Q: The target is RNA polymerase-binding transcription factor DksA: MTAEPNFDEIPAYIPKKGEEFMSAGQLKHFILKLKVWREQLVFEAESTINHIQEDSAPVADINDRATIEEEFALELRTRDRERKLINKIDKTLHLIDMGDYGYCKTCGIEIALNRLEARPTADKCIDCKTVEERKEI

The starting minibinder is: QSWENRPDLTRYERAFYKAIYLILKRLLKYSDEQLKRNRDTVESILKVIDKVLDDKRIREKYEEIKRIINR

Here is the predicted structure of the unmutated complex.
Amino acid sequence: MTAEPNFDEIPAYIPKKGEEFMSAGQLKHFILKLKVWREQLVFEAESTINHIQEDSAPVADINDRATIEEEFALELRTRDRERKLINKIDKTLHLIDMGDYGYCKTCGIEIALNRLEARPTADKCIDCKTVEERKEI
Amino acid sequence: QSWENRPDLTRYERAFYKAIYLILKRLLKYSDEQLKRNRDTVESILKVIDKVLDDKRIREKYEEIKRIINR
């Protein structure tokens, strides 16, 4: 269970009647979610390092493919995915700083708040994201 | 040369570089024959690392493992 965020401690933002899109309250909410998520990812990576023993001898055991996959390849693929996600979080925080957060980069419409609640790094509305996924092979 | 002293790296990136270094060190403790028997898995590991080979100590170990599996 790798890079999925844990937002259980941050309730969904409920806008007031007539509240403008990406109000200060909404932006503060998404900044908090992004920063909490970012710190979770960093903590997980630092904890992994603290458990890797530099001088451990390898198993002499011949069933080494399962051992290598279980300890090394899977771990690195997980860390690589987390690295990309941290980069995406940092880009999203930059969009908030620039005042551009919450708008689809393809068509310019507002991204639904419930989509941003589930995926705070979303930069496309659901329609444009669906089109993008059909083009990816 | 050390990832710990690079001002351009974030906390996560330093952690990532150290993890890669430790994994490569442990891989090199396997025998050449074990690494060759598991070439596909080792190449999969190397492909992840190929994306971040700007650290000299990491690159040296990467190239050594690559030489072993390609002999």

A: All structures and effects on binding here are computed, reflecting how a structure prediction model scores the interface rather than any measurement.

Q: What happens when binder arginine 11 goes to proline and asparagine 38 to leucine?

A: The variant is inferior by the score. Originally, Arg11 in the first helix forms salt bridges with target Glu39 and Glu46, while Asn38 in the second hydrogen-bonds to target Arg65's backbone. Neither replacement can do this, and proline may disturb the helix, but the variant has no reliable placement to inspect.

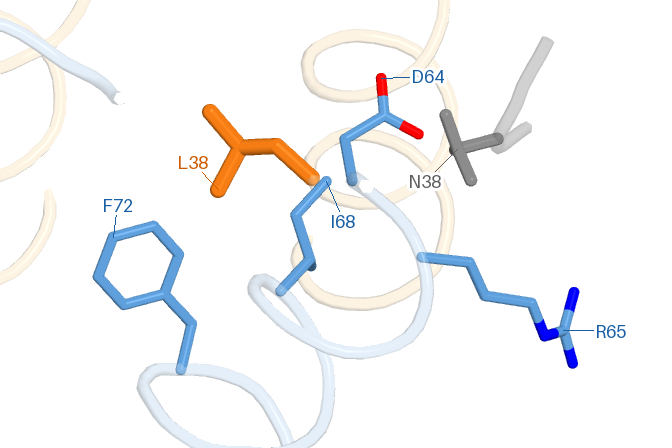
Asparagine 38 to leucine, overlaid on the earlier pose near target Arg65 and Ile68, with old side chain gray, new orange and target residues blue. In every panel, a dashed line is a polar contact in that particular model; the text follows the consensus of the predictions, so the two can differ.

Q: What about tyrosine 12 to glutamine with leucine 22 to valine?

A: The predicted effect is negative, so the start remains the current lead. Tyr12 nestles among target Val42, Ala45, Glu82, Arg83 and Ile86, and Leu22 meets target Ile52. Smaller side chains probably cover less of this surface, though their contacts are uncertain.

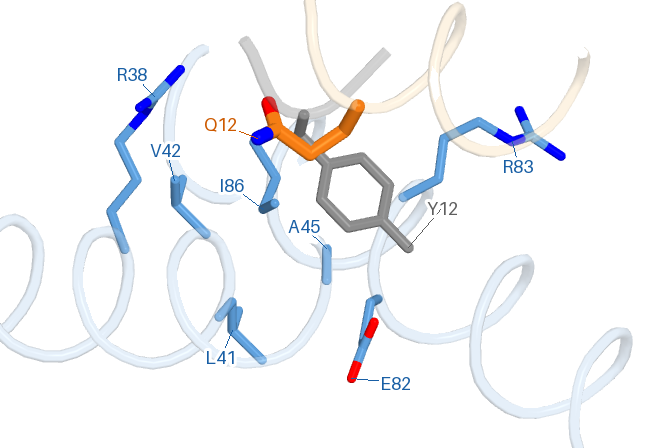
Tyrosine 12 to glutamine, beside target Val42, Ala45 and Ile86.

Q: And leucine 22 to tyrosine with arginine 26 to lysine?

A: This variant is far superior by the score and becomes the current lead. Tyr22 spans target Ile52 and Gln53. Lys26 still lies against target Phe72, but exchanges a salt bridge to Glu71 for hydrogen bonds to the target backbone at Ile52 and Glu54. Either substitution could drive the gain.

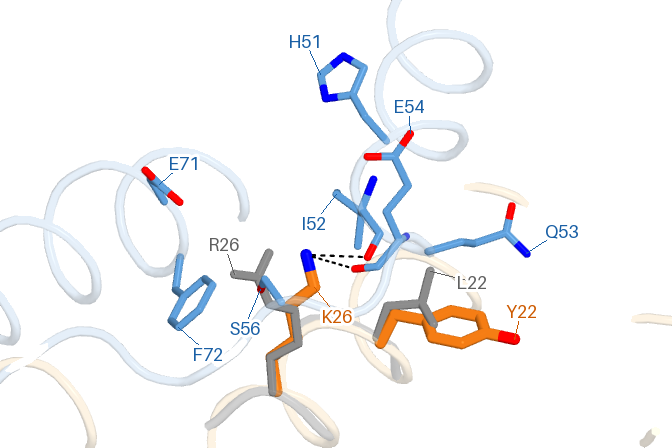
Leucine 22 to tyrosine and arginine 26 to lysine, near target Ile52, Gln53 and Glu54.

Q: How about lysine 26 to threonine, asparagine 38 to arginine and isoleucine 45 to valine?

A: Together they have a strongly negative predicted effect. Thr26 loses both backbone hydrogen bonds, presumably lacking the reach. Arg38 gains a salt bridge with target Glu69 and Val45 still meets target Phe72 and Ala73, apparently without compensating.

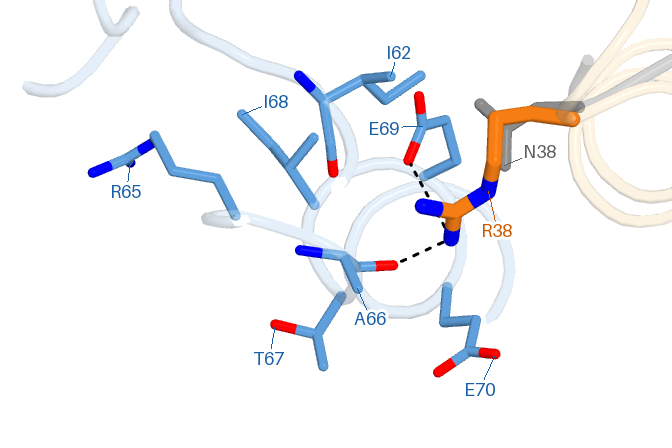
Asparagine 38 to arginine, near target Arg65, Ala66 and Glu69.

Q: What of phenylalanine 16 to glutamine, glutamine 34 to methionine and threonine 41 to phenylalanine?

A: By the score, this is far inferior. Phe16 rests on target Arg79, Asp80 and Arg83, whereas glutamine only grazes Arg83. Met34 gives up hydrogen bonds to target Val59 and Asp61. These losses may outweigh Phe41's added contact with target Phe72.

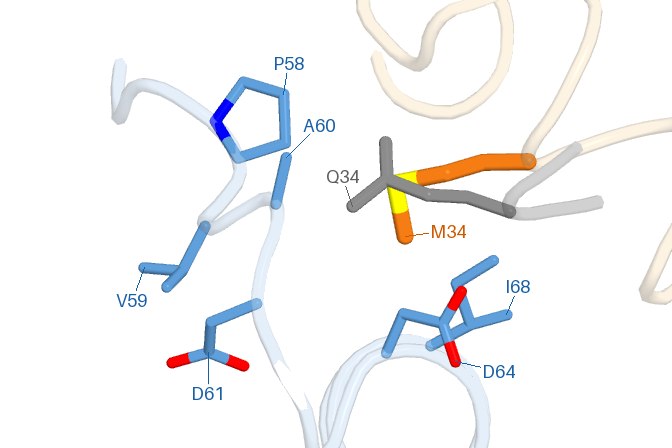
Glutamine 34 to methionine, beside target Val59, Asp61 and Asp64.

Q: Suppose arginine 11 goes to valine, isoleucine 20 to proline and arginine 37 to alanine?

A: The predicted effect is negative. Removing the arginines costs salt bridges to target Glu39, Glu46, Asp61 and Asp64. Pro20 touches target Leu76 but may distort the first helix, and the binder shifts position.

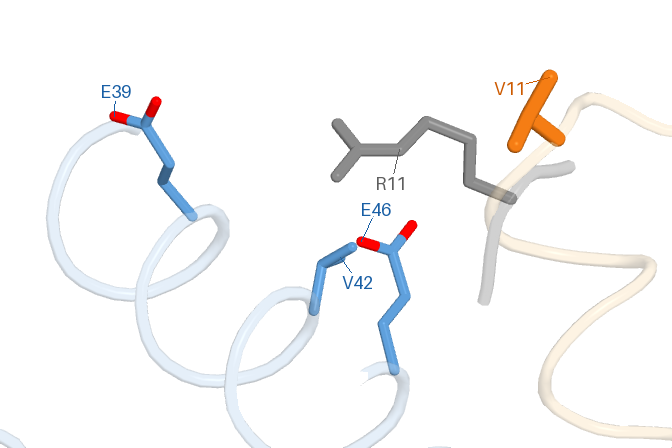
Arginine 11 to valine, near target Glu39, Val42 and Glu46.

Q: And tyrosine 22 to threonine, isoleucine 23 to phenylalanine and leucine 27 to valine?

A: That combination is far inferior by the score. In the current lead, these residues cover target Ile52, Gln53, Ile68, Phe72 and Leu76. Reshaping all three may spoil the fit, but the modelled arrangement is too uncertain to show how.

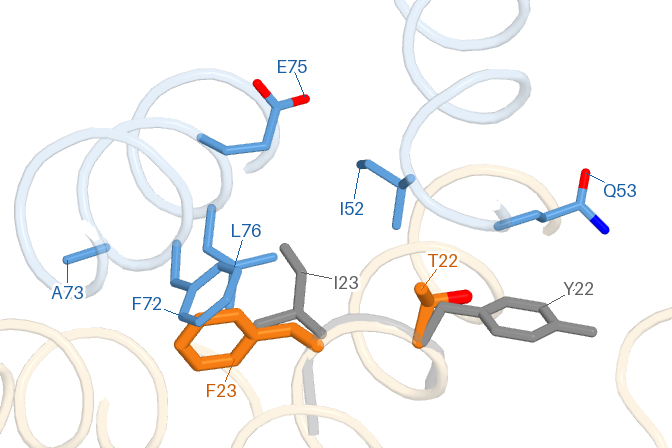
Isoleucine 23 to phenylalanine and tyrosine 22 to threonine, overlaid on the earlier pose near target Ile52 and Phe72.

Q: What about phenylalanine 16 to aspartate, isoleucine 23 to arginine and glutamine 34 to histidine?

A: The prediction is strongly negative. Asp16 trades broad ring contact for a salt bridge with target Arg83, and Arg23 brings charge against the hydrophobic target Ile52 and Phe72, both plausibly poor exchanges. His34 lacks glutamine's hydrogen bonds, and binder Lys26 loses its own.

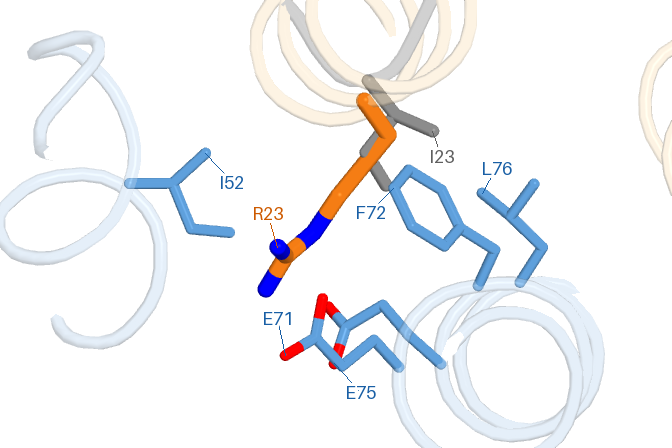
Isoleucine 23 to arginine, among target Ile52, Phe72 and Leu76.

Q: How do alanine 19 to isoleucine, lysine 26 to arginine and tyrosine 30 to arginine fare?

A: Their predicted effect is strongly positive, and all three enter the current lead. Where alanine hardly reaches the target, Ile19 contacts its Ala45, Ile49, Ile52 and Arg79, probably filling a gap. Arg26 keeps lysine's backbone hydrogen bonds. In the binder's loop, Arg30 covers less than tyrosine but pairs with target Glu69. Their individual contributions are unresolved.

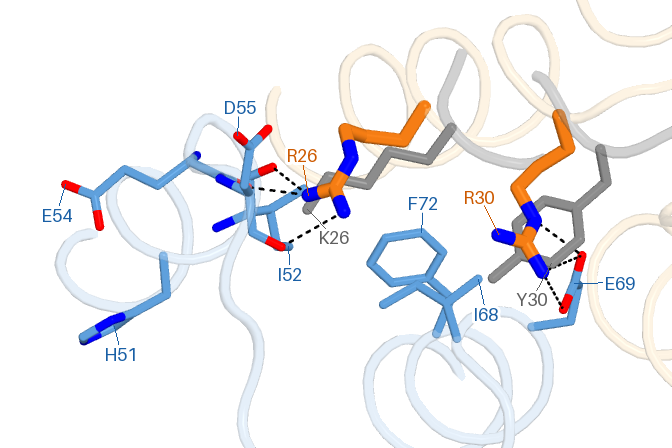
Lysine 26 to arginine and tyrosine 30 to arginine, near target Ile52, Glu54 and Glu69.

Q: And alanine 15 to methionine with phenylalanine 16 to aspartate?

A: This pair is far inferior by the score. Met15 extends from target Ala45 to Val42, Glu46 and Ile49, but Asp16 largely abandons the ring's patch on target Leu76, Arg79, Asp80 and Arg83. Losing that packing is a plausible cause.

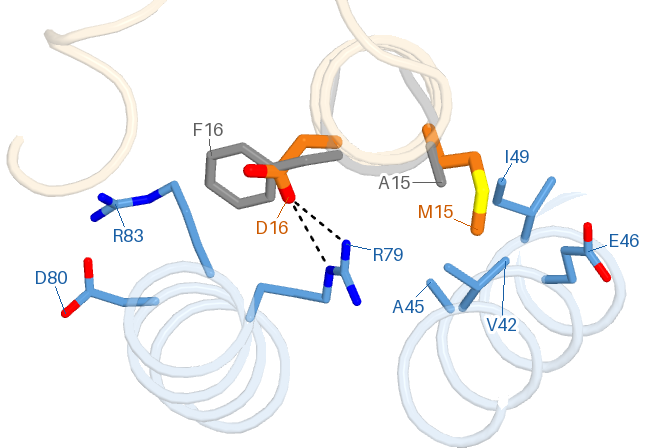
Alanine 15 to methionine and phenylalanine 16 to aspartate, near target Ala45, Arg79 and Arg83.

Q: What if alanine 15 goes to serine, phenylalanine 16 to aspartate and isoleucine 23 to leucine?

A: A large negative effect is predicted. No dependable complex emerges, so the new contacts are unknown. Ala15 and Phe16 offer nonpolar surface to target Ala45 and Leu76, which polar replacements would probably suit less.

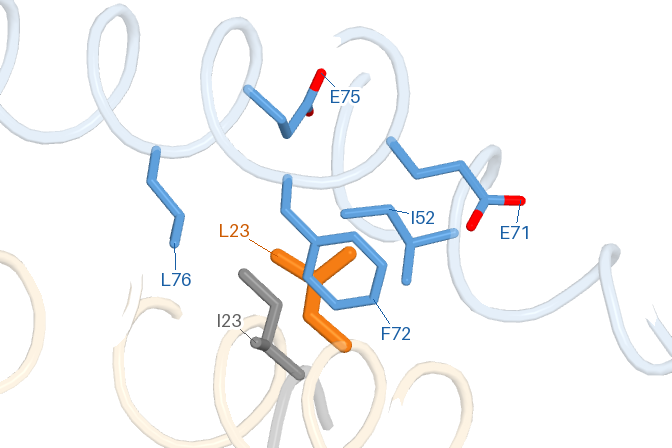
Isoleucine 23 to leucine, beside target Ile52, Phe72 and Leu76.

Q: How about isoleucine 23 to valine, serine 44 to threonine and isoleucine 45 to leucine?

A: The predicted effect is about neutral, and the current lead stays. Val23 retains target Ile52, Phe72 and Leu76, Leu45 adds target Leu76 to its contacts, and binder position 44 remains peripheral. These conservative substitutions seem to preserve the hydrophobic face.

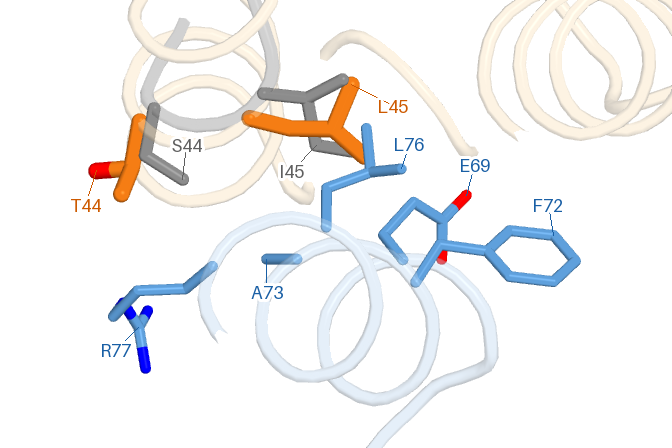
Isoleucine 45 to leucine and serine 44 to threonine, near target Ala73, Leu76 and Arg77.

Q: What of arginine 11 to valine, isoleucine 19 to serine and binder valine 42 to arginine?

A: The result is far inferior by the score. Valine cannot form Arg11's salt bridges, serine lacks Ile19's hydrophobic bulk, and binder Val42 only brushes target Glu69 to begin with. The first two look costlier, but the variant cannot be placed with confidence.

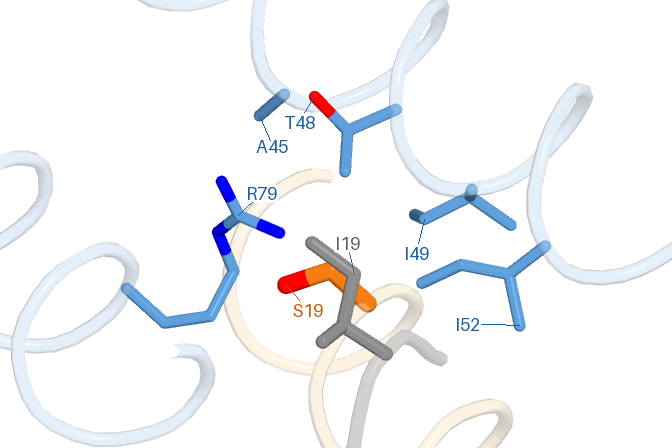
Isoleucine 19 to serine, among target Ala45, Ile49, Ile52 and Arg79.

Q: And tyrosine 12 to aspartate with isoleucine 23 to leucine?

A: Here the predicted effect is strongly negative. Asp12 pairs with target Arg38 but keeps only Ile86 from tyrosine's pocket, a likely cost. Leu23 retains isoleucine's partners, though it may share responsibility, and binder Arg26 loses its hydrogen bonds to the target backbone.

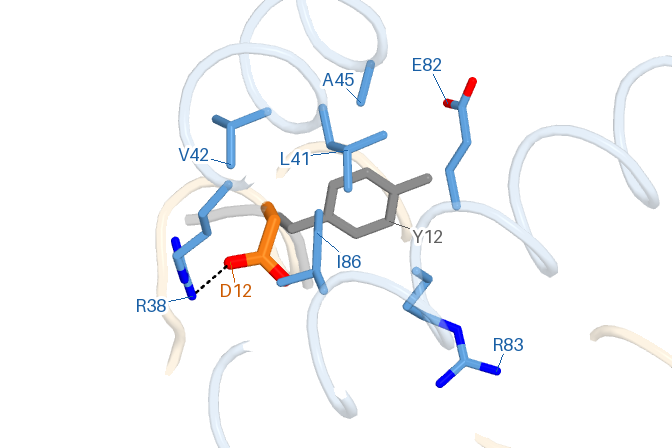
Tyrosine 12 to aspartate, near target Arg38, Val42 and Ile86.

Q: What about lysine 18 to tryptophan with tyrosine 22 to threonine?

A: They are roughly level with the current lead by the score, and are not kept. Trp18 meets target Ile49 as lysine does. Thr22 loses a hydrogen bond to target Gln53 but touches both it and Ile52, suggesting tyrosine is dispensable here.

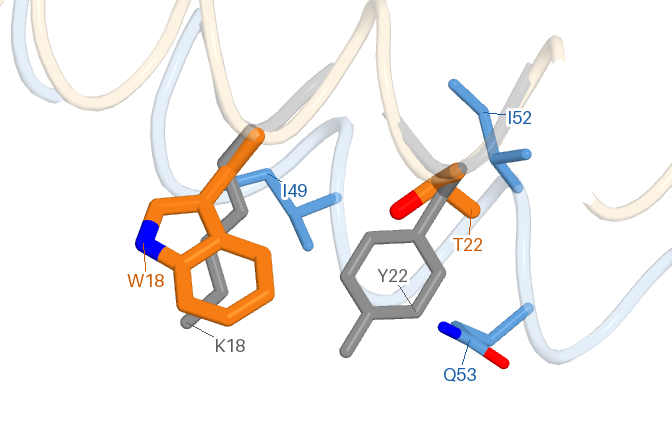
Tyrosine 22 to threonine and lysine 18 to tryptophan, beside target Ile49, Ile52 and Gln53.

Q: And arginine 11 to lysine, tyrosine 22 to leucine and binder valine 42 to tyrosine?

A: This variant is inferior by the score. Lys11 keeps the charge but loses both salt bridges, perhaps needing arginine's reach and forked tip. Leu22 drops the hydrogen bond to target Gln53, while Tyr42 gains one to target Glu69.

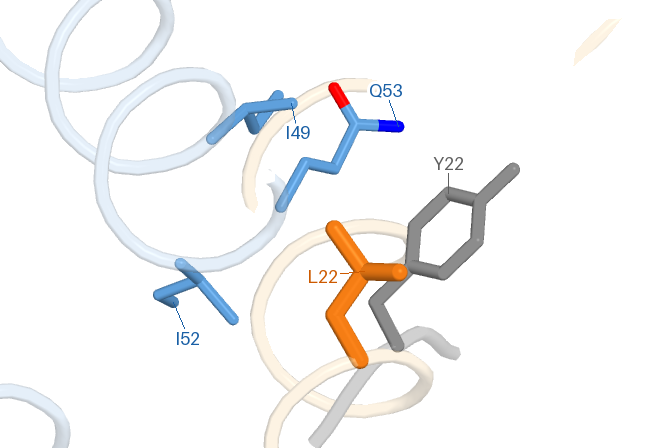
Tyrosine 22 to leucine, near target Ile49, Ile52 and Gln53.

Q: Which design comes out best overall?

A: The one carrying leucine 22 to tyrosine, alanine 19 to isoleucine and tyrosine 30 to arginine, with position 26 back at arginine. It is far superior to the start by the score, with a confidently predicted interface.

Its sequence is: QSWENRPDLTRYERAFYKIIYYILKRLLKRSDEQLKRNRDTVESILKVIDKVLDDKRIREKYEEIKRIINR

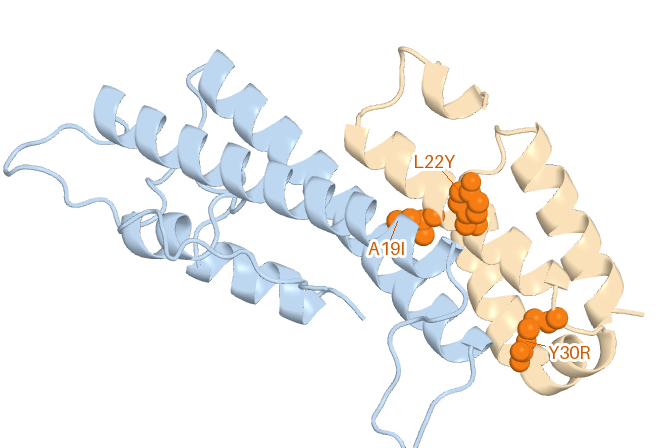
The final complex, with target pale blue, binder pale orange and side chains differing from the start as orange spheres.

Q: What does this target want from a binder?

A: The predictions favor a first helix with a continuous hydrophobic face: aromatic rings at 12 and 16 flanking target Arg83, a bulky aliphatic residue at 19 against target Ala45 and Ile49, and isoleucine or valine at 23 against target Phe72 and Leu76. Isoleucine or leucine at 45 supports this from the second helix.

Around that face they favor long, positive side chains: arginine at 11 for target Glu39 and Glu46, arginine or lysine at 26 for the target backbone at Ile52 and Glu54, and arginine at 30 for target Glu69. Binder positions 18, 22 and 44 appear more tolerant.

They disfavor helical prolines, shortening 11 or 26, and polar or charged replacements within the hydrophobic face, even when a salt bridge results. Since the substitutions come in groups, each preference remains an inference.